# Designing a minibinder for a methyltransferase

The target is a methyltransferase, or possibly one domain of it, and the binder is a helical protein of 65 residues.

Target sequence: MRPGELVFDIGAGEGALTAHLVRAGARVVAVELHPRRVGVLRERFPGITVVHADAASIRLPGRPFRVVANPPYGISSRLLRTLLAPNSGLVAADLVLQRALVCKFASRNARRFTLTVGLMLPRRAFLPPPHVDSAVLVVRRRKCGDWQGR

Starting binder: DDDEIVPALLMLHILMRQAEEKPKKGGKDDDEKLIALKKLQELIKEGPPSEMRQWLQILQEILEQ

Folding the sequences together gives this model.
């Protein structure tokens, strides 16, 4: 992730991940549904864009963007379908999702994107621990000519 | 403070993958990053959360240099 890149933090909460992205120099758009959390994000990060929206319904730009997020698990499949749509401007995504969902999507590999399993996150890495393990789903847009069946 | 471990791990994962995608000649900072990342991978599997937090802070300080 390069300084000045457009990065969406979807389901930003109170900004724990947002803070890391800002410190890394990203041009951050934080998306959050809960009004109190939107207020916290705007107070903490006056220099970023905060979108008060349902992450499952967000309109994403046609120009290049990245997603780095730990989104609510209940919207994960809808979010992925939006990100992987044919007209998507998505260049890269790194998403903390339930492990079973990550493995399911990584086995499918789309025509326009590679989907791989990244960092494995056992339940004990969270506080409080969720009922299931998590992993990072790594999504990268294929370069022109890279679609050769590999 | 519990949610802050996962965001830090996600950022470290991103930085690890960026280093792998753009191989460079090794430098002192790259060696320190690699050591910390390998230690964190071990701690994620088997280590106590308090030690994982200590190593996360070490890596974050290295990245801010």
């Amino acid at each position: 992730m390069r300084p000045g890149e457009l990065v969406f933090d979807i389901g930003a909460g109170e900004g724990a991940l947002t803070a890391h992205l800002v410190r890394a120099g990203a041009r951050v758009v934080a998306v959050e549904l809960h009004p109190r959390r939107v207020g916290v994000l705007r107070e903490r990060f006056p220099g970023i864009t905060v979108v008060h929206a349902d992450a499952a319904s967000i309109r994403l730009p046609g120009r290049p963007f990245r997603v780095v997020a730990n989104p609510p698990y209940g919207i994960s499949s809808r979010l992925l379908r939006t990100l992987l749509a044919p007209n998507s401007g998505l260049v890269a995504a790194d998403l903390v999702l339930q492990r079973a969902l990550v493995c399911k999507f990584a086995s499918r590999n789309a025509r326009r994107f590679t989907l791989t399993v990244g960092l494995m996150l056992p339940r004990r890495a969270f506080l409080p621990p969720p009922h299931v393990d998590s992993a990072v789903l790594v999504v990268r847009r294929r370069k022109c000519g890279d679609w050769q069946g590999r | 403070d519990d949610d802050e471990i996962v965001p830090a791990l996600l950022m470290l994962h991103i930085l690890m993958r960026q280093a792998e995608e753009k191989p460079k000649k090794g430098g002192k900072d790259d060696d320190e990053k690699l050591i910390a990342l390998k230690k964190l991978q071990e701690l994620i599997k088997e280590g106590p959360p308090s030690e994982m937090r200590q190593w996360l802070q070490i890596l974050q300080e290295i990245l801010e240099q």

The site combines strands bearing target Val68, Asp94, Val96, Leu119, Val136 and Arg140 with helical stretches around Leu17 and Arg124 and adjoining loops. None of these binders has been made or tested, and all structures and binding effects are computed predictions.

The starting binder has no reliable pose on the target, and it serves as the best design so far until a variant beats it. Mutations always refer to the binder.

## The first helix and the two beyond it

Problem: What happens when Val6Ser and Arg17Phe are made in the first helix?

Solution: The pair is predicted to impair binding. It trades a small hydrophobic side chain for a hydroxyl and a positive charge for an aromatic ring. Neither design docks convincingly, so no contact explains the loss.

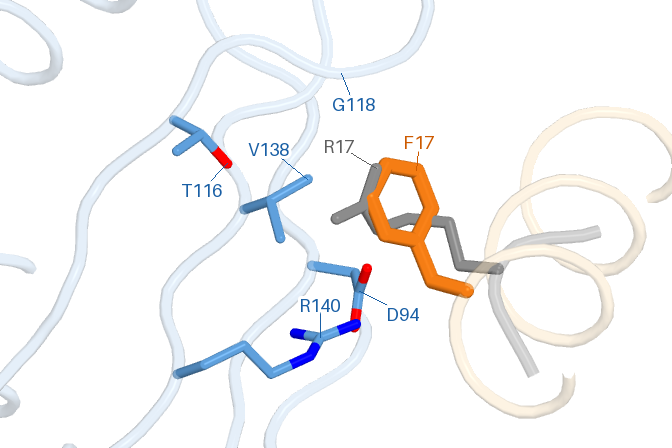
Arg17Phe with target Asp94, Val138 and Arg140, showing the old side chain in gray, the new one in orange and target residues in blue. These views use one predicted model apiece and draw its polar contacts as dashes; a bond that most other predictions lack is treated as absent in the text.

Problem: How does the binder respond to Pro7Asp in the first helix and Glu46Asp in the second?

Solution: Predicted binding is about the same. One mutation replaces a rigid ring with an acid and the other shortens an existing acid, but the binder's position stays uncertain.

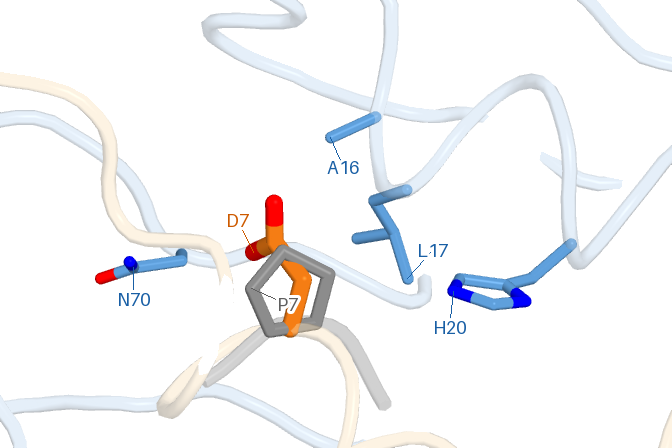
Pro7Asp with target Ala16, Leu17, His20 and Asn70.

Problem: What do Asp3Tyr and Pro7Ile do at the start of the first helix?

Solution: They are predicted to destabilize the complex. Both add hydrophobic surface, which generally helps only when it meets a matching patch, and no dependable pose shows such a match.

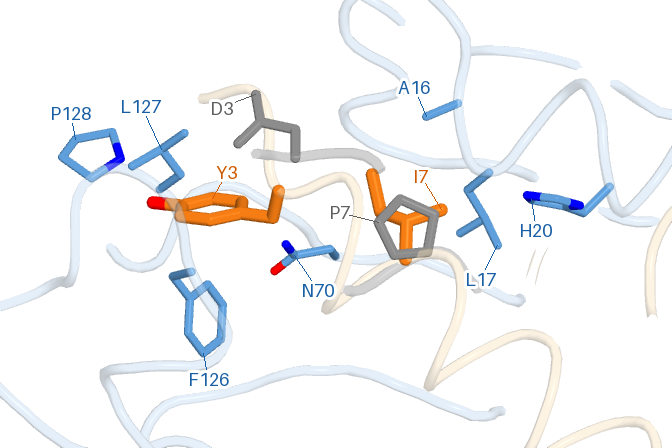
Asp3Tyr and Pro7Ile with target Ala16, Leu17, His20, Phe126 and Leu127.

Problem: What follows from Leu10Lys in the first helix and Glu46Ile in the second?

Solution: Predicted binding is weaker. Position 10 gains a charge while position 46 loses one. With the pose unresolved, neither can be tied to a target residue.

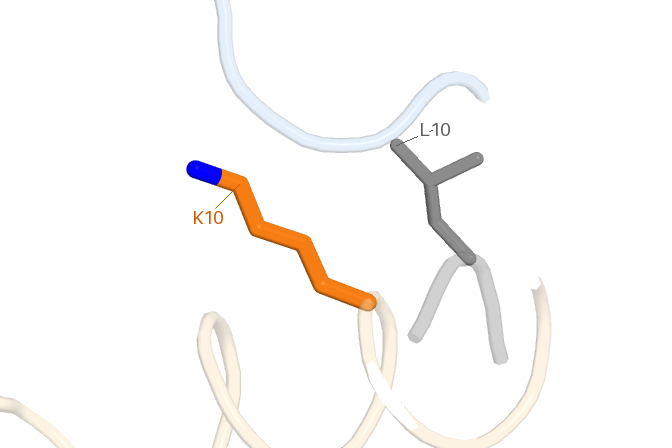
Leu10Lys, with the old binder laid onto the new pose and no target residue near enough to draw.

Problem: How does His13Leu in the first helix fare alongside Glu64Val in the third?

Solution: The modelled interface deteriorates. Both side chains lose their ability to form hydrogen bonds, although there is no trustworthy pose to show whether that is the cause.

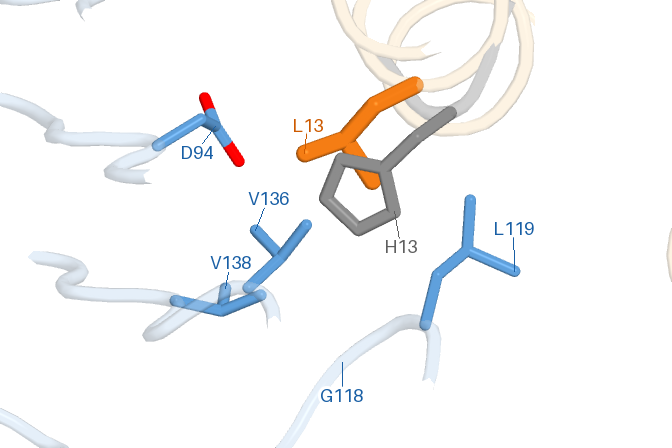
His13Leu with target Gly118, Leu119 and Val136.

Problem: What is the effect of Glu4Gly in the first helix with Gln60Ala in the third?

Solution: Predicted binding is essentially unchanged. Trimming these two polar side chains leaves the binder without a clear placement, as before.

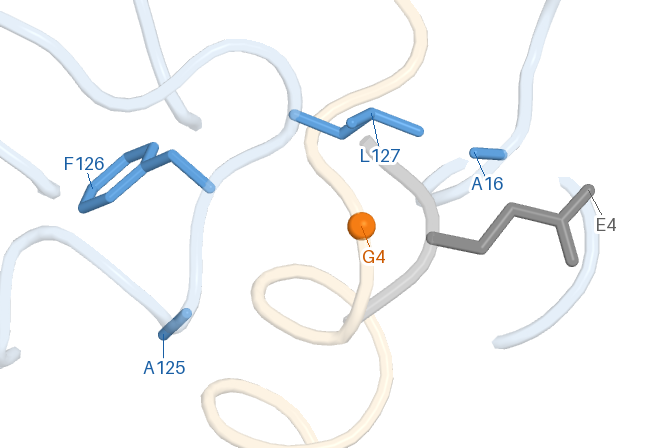
Glu4Gly with target Ala16, Ala125, Phe126 and Leu127.

Problem: What comes of Glu4Asp in the first helix and Lys45Pro in the second?

Solution: The complex is predicted to be about as stable as before. This variant does take up a pose, with a backbone hydrogen bond from binder Pro45 to target Arg124, while binder Asp4 makes no lasting contact. That brings no overall gain, and the mutations are not kept.

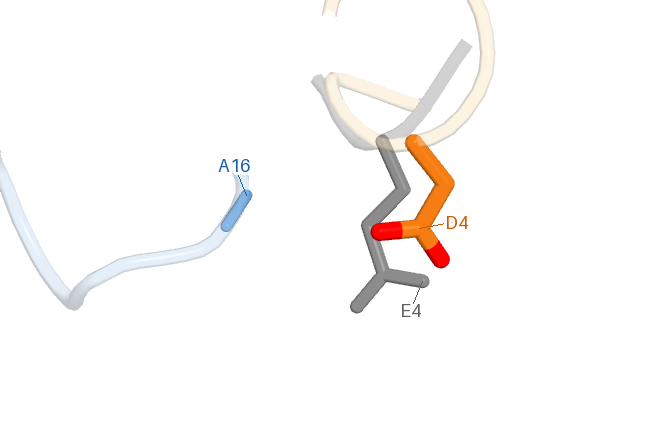
Glu4Asp with target Ala16.

Problem: How do Leu10Thr and Arg17Ala affect the first helix?

Solution: Shortening both side chains is predicted to impair binding. The pose is again too uncertain to supply a reason, though this variant shares the loss of binder Leu10 with an earlier one that also fell behind.

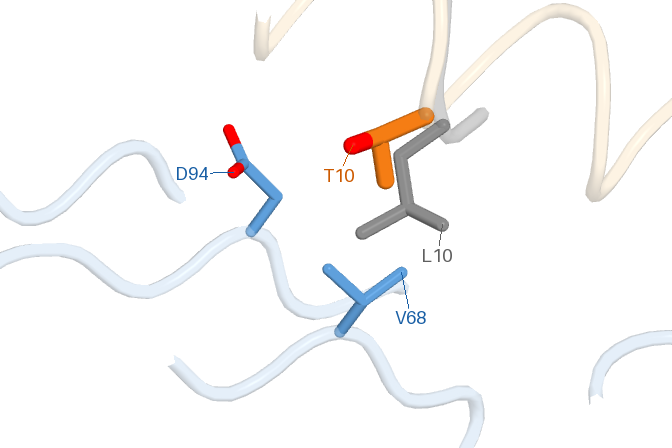
Leu10Thr with target Val68 and Asp94, the old binder laid onto the new pose.

Problem: What about Ile5Thr and Glu64Gln, near opposite ends of the chain?

Solution: The modelled interface is no better or worse overall. Binder Thr5 rests against target Phe126, and binder Gln64 just grazes target Arg23. These contacts place the binder on the target without giving it an advantage, so neither mutation is retained.

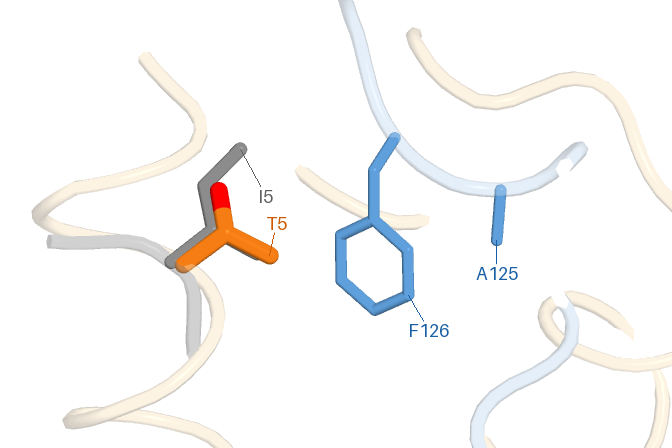
Ile5Thr with target Ala125 and Phe126.

Problem: Does the prediction change with Leu9Ala in the first helix and Ile44Val in the second?

Solution: Predicted binding stays roughly level. Both side chains become smaller while remaining nonpolar. Since the binder has no settled pose, this says little about their value in a formed interface.

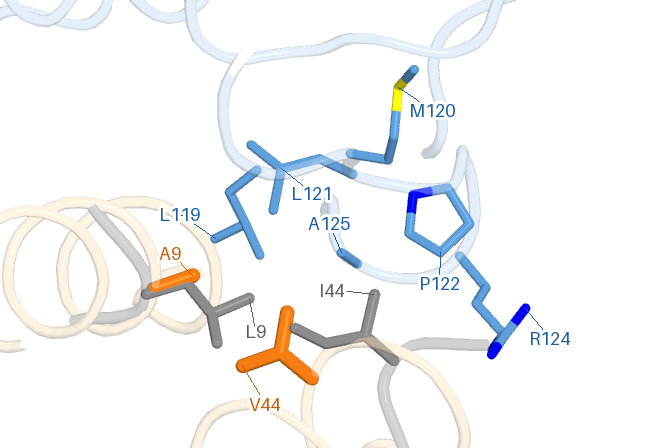
Leu9Ala and Ile44Val with target Leu119, Leu121, Pro122 and Arg124.

Problem: What happens when Leu10Lys is paired with Lys45Asn?

Solution: The variant is predicted to destabilize the complex, and its pose remains unclear. Every replacement of binder Leu10 up to here accompanies a decline. That suggests a preference for a hydrophobic residue, although each comes with a second mutation.

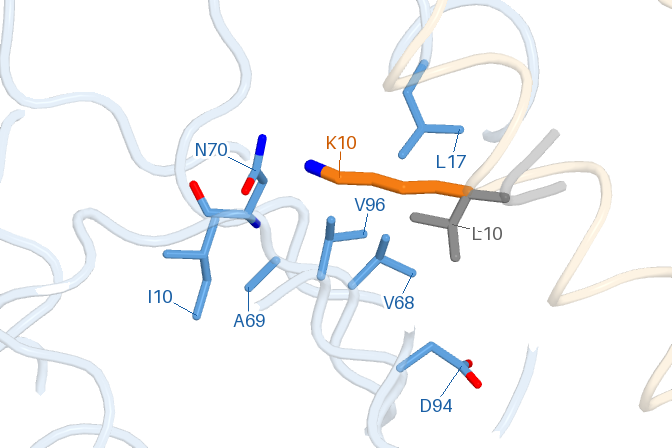
Leu10Lys with target Leu17, Val68, Asp94 and Val96.

## The first helix and the target's strands

Problem: What results from His13Tyr and Arg17Asn, one helical turn apart?

Solution: There is little change in predicted binding. A larger ring at position 13 and a short, neutral amide at position 17 leave the docking unresolved. The starting sequence remains the best design so far.

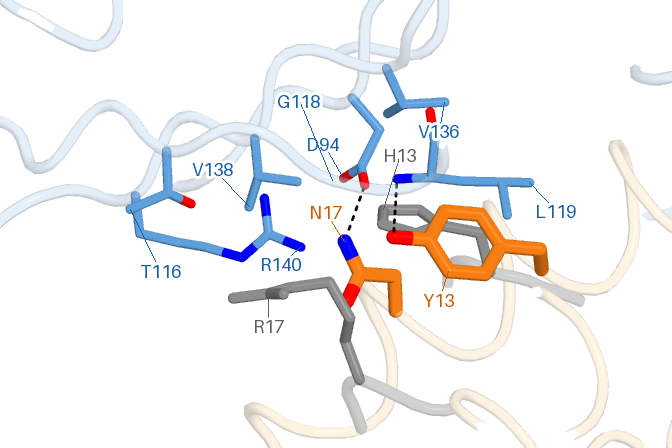
His13Tyr and Arg17Asn with target Asp94, Leu119, Val136, Val138 and Arg140.

Problem: How does the first helix behave with Asp2Phe and His13Gln?

Solution: The pair is predicted to improve binding. The binder now has a defined pose, in which its Phe2 lies against target Phe126, Pro130 and Ser134. Binder Gln13 contacts target Gly118, Leu119 and Val136 and forms a hydrogen bond to the Leu119 backbone.

An aromatic ring plausibly suits the phenylalanine and proline of that loop better than an acid does. Glutamine's flexible amide may reach a backbone partner that histidine and tyrosine fit poorly and leucine cannot bond with. Their shares of the gain cannot be separated, and both are carried into the new best design so far.

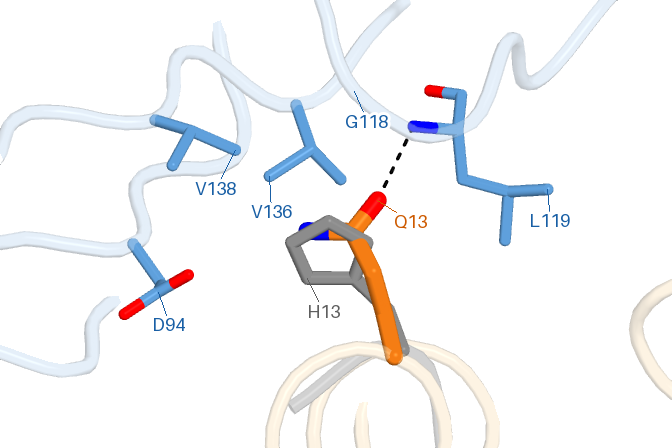
His13Gln with target Gly118, Leu119 and Val136.

## The first helix and the target helix around Leu17

Problem: What do Pro7Ala and Leu10Tyr do to this design?

Solution: Predicted binding is much weaker, and the defined pose is lost. Beforehand, binder Pro7 sits against target Ala16 and Leu17, while binder Leu10 nestles among target Leu17, Val68, Asp94, Val96 and Val136.

That mostly hydrophobic pocket may suit leucine's size and character, with tyrosine too bulky and lysine and threonine too polar. The change at position 7 could also contribute. Both mutations are dropped.

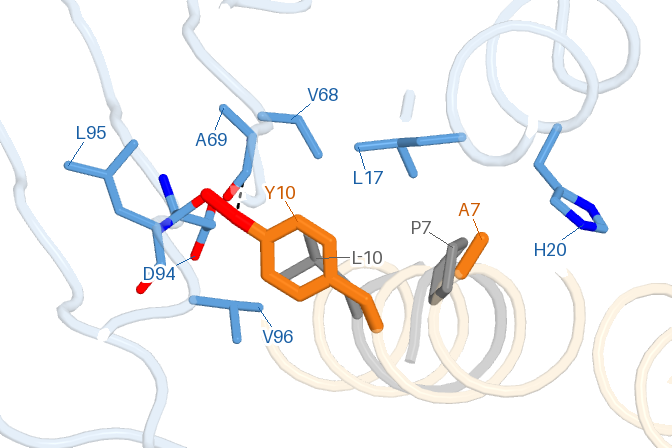
Pro7Ala and Leu10Tyr with target Leu17, His20, Val68, Asp94 and Val96.

Problem: What is the outcome of Pro7Ser with Ile14Val?

Solution: Together they are predicted to stabilize the complex greatly. Binder Ser7 keeps proline's contacts with target Ala16 and Leu17 and adds a hydrogen bond to the Leu17 backbone. Binder Val14 touches target Val68 and Asp94, just as isoleucine does. Elsewhere, binder Val6 gains contact with target Asn70, and binder Arg17 no longer lies close to the like charge of target Arg140.

Serine's small hydroxyl can donate a bond that the other side chains tried here are poorly equipped to make, and the smaller valine may let the helix settle differently. Neither is tested alone. This variant becomes the best design so far.

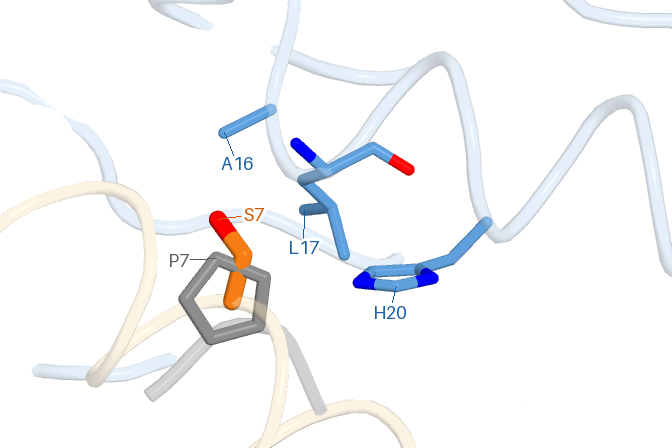
Pro7Ser with target Ala16, Leu17 and His20.

Problem: How do Met11Phe in the first helix and Gln57Asn in the third compare with that?

Solution: The modelled interface deteriorates. Binder Met11 contacts target His20 and Leu21, and phenylalanine extends this to target Met1 and Ala24. Position 57 has no persistent contact either way. However, binder Val6, Leu63 and Glu64 lose their contacts with target Asn70, His20 and Arg23, respectively.

The rigid ring may nudge the binder out of place where flexible methionine adapts, so a local gain could cost more elsewhere. Neither mutation is kept.

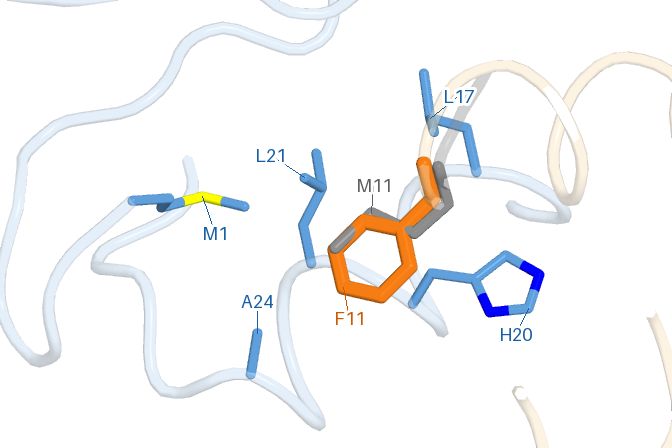
Met11Phe with target Met1, His20, Leu21 and Ala24.

## The binder's loop and second helix

Problem: What happens with Lys22Tyr in the loop and Lys45Tyr in the second helix?

Solution: Predicted binding is much stronger. Binder Lys22 lies against target Arg2, putting two positive charges together, and tyrosine keeps the contact without that repulsion. Binder Lys45 touches target Leu119 and makes a backbone hydrogen bond to target Arg124. Tyrosine gives up that bond but spreads across target Leu119, Met120 and Pro122 and hydrogen bonds to the Met120 backbone. Binder Ile5, Met11 and Leu12 also gain contacts with target Ala125, Leu17 and Leu119, respectively.

A broad ring tipped with a hydroxyl seems to suit this stretch better than lysine, proline or asparagine, though the gain belongs to the pair. Both mutations are kept.

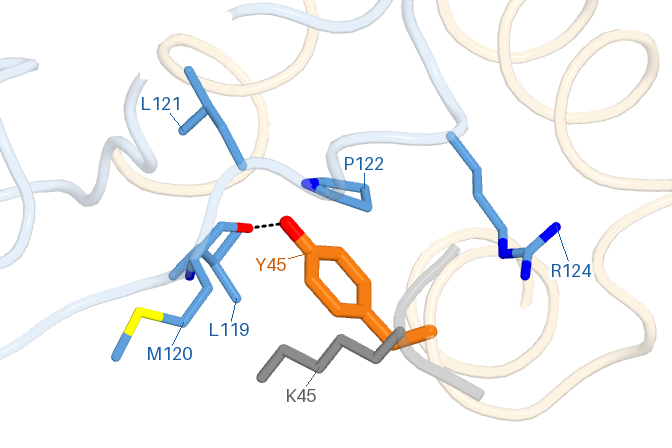
Lys45Tyr with target Leu119, Met120, Pro122 and Arg124.

## What this target wants from a binder

The best design overall carries Asp2Phe, Pro7Ser, His13Gln, Ile14Val, Lys22Tyr and Lys45Tyr. It has a confidently modelled interface and far stronger predicted binding than the starting binder.

Final binder: DFDEIVSALLMLQVLMRQAEEYPKKGGKDDDEKLIALKKLQELIYEGPPSEMRQWLQILQEILEQ

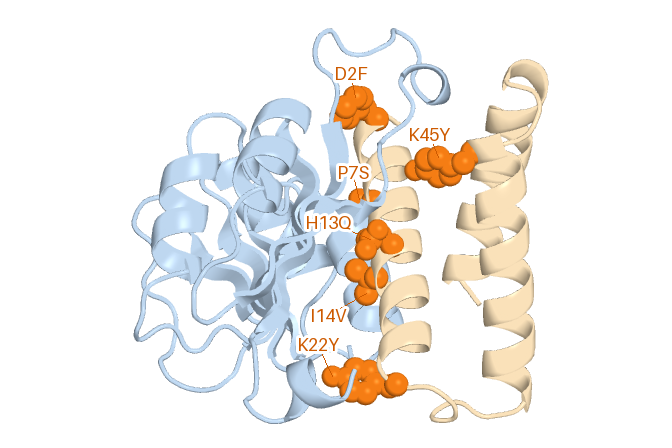
The final complex, with the target in pale blue, the binder in pale orange and side chains that differ from the start as orange spheres.

The predictions favor a first helix with a closely fitting hydrophobic face. Binder Leu10 fills the pocket around target Val68, Val96 and Val136, with binder Val6 and Val14 on either side. Binder Phe2 and Ile5 cover target Phe126, and flexible binder Met11 meets target Leu17 and His20. From the third helix, binder Met52 and Leu56 add nonpolar contact around target Ala125.

The favored polar side chains reach the target's backbone: binder Ser7 bonds to Leu17, Gln13 to Leu119 and Tyr45 to Met120. Near the target's arginines, the models favor neutral or acidic partners, with binder Tyr22 against Arg2 and binder Glu21 forming a salt bridge to Arg140.

Because mutations come in pairs, these preferences are inferences. The predictions argue against polar or oversized replacements for binder Leu10, a bulky ring at binder position 11, and positive charges held close to target Arg2 or Arg140.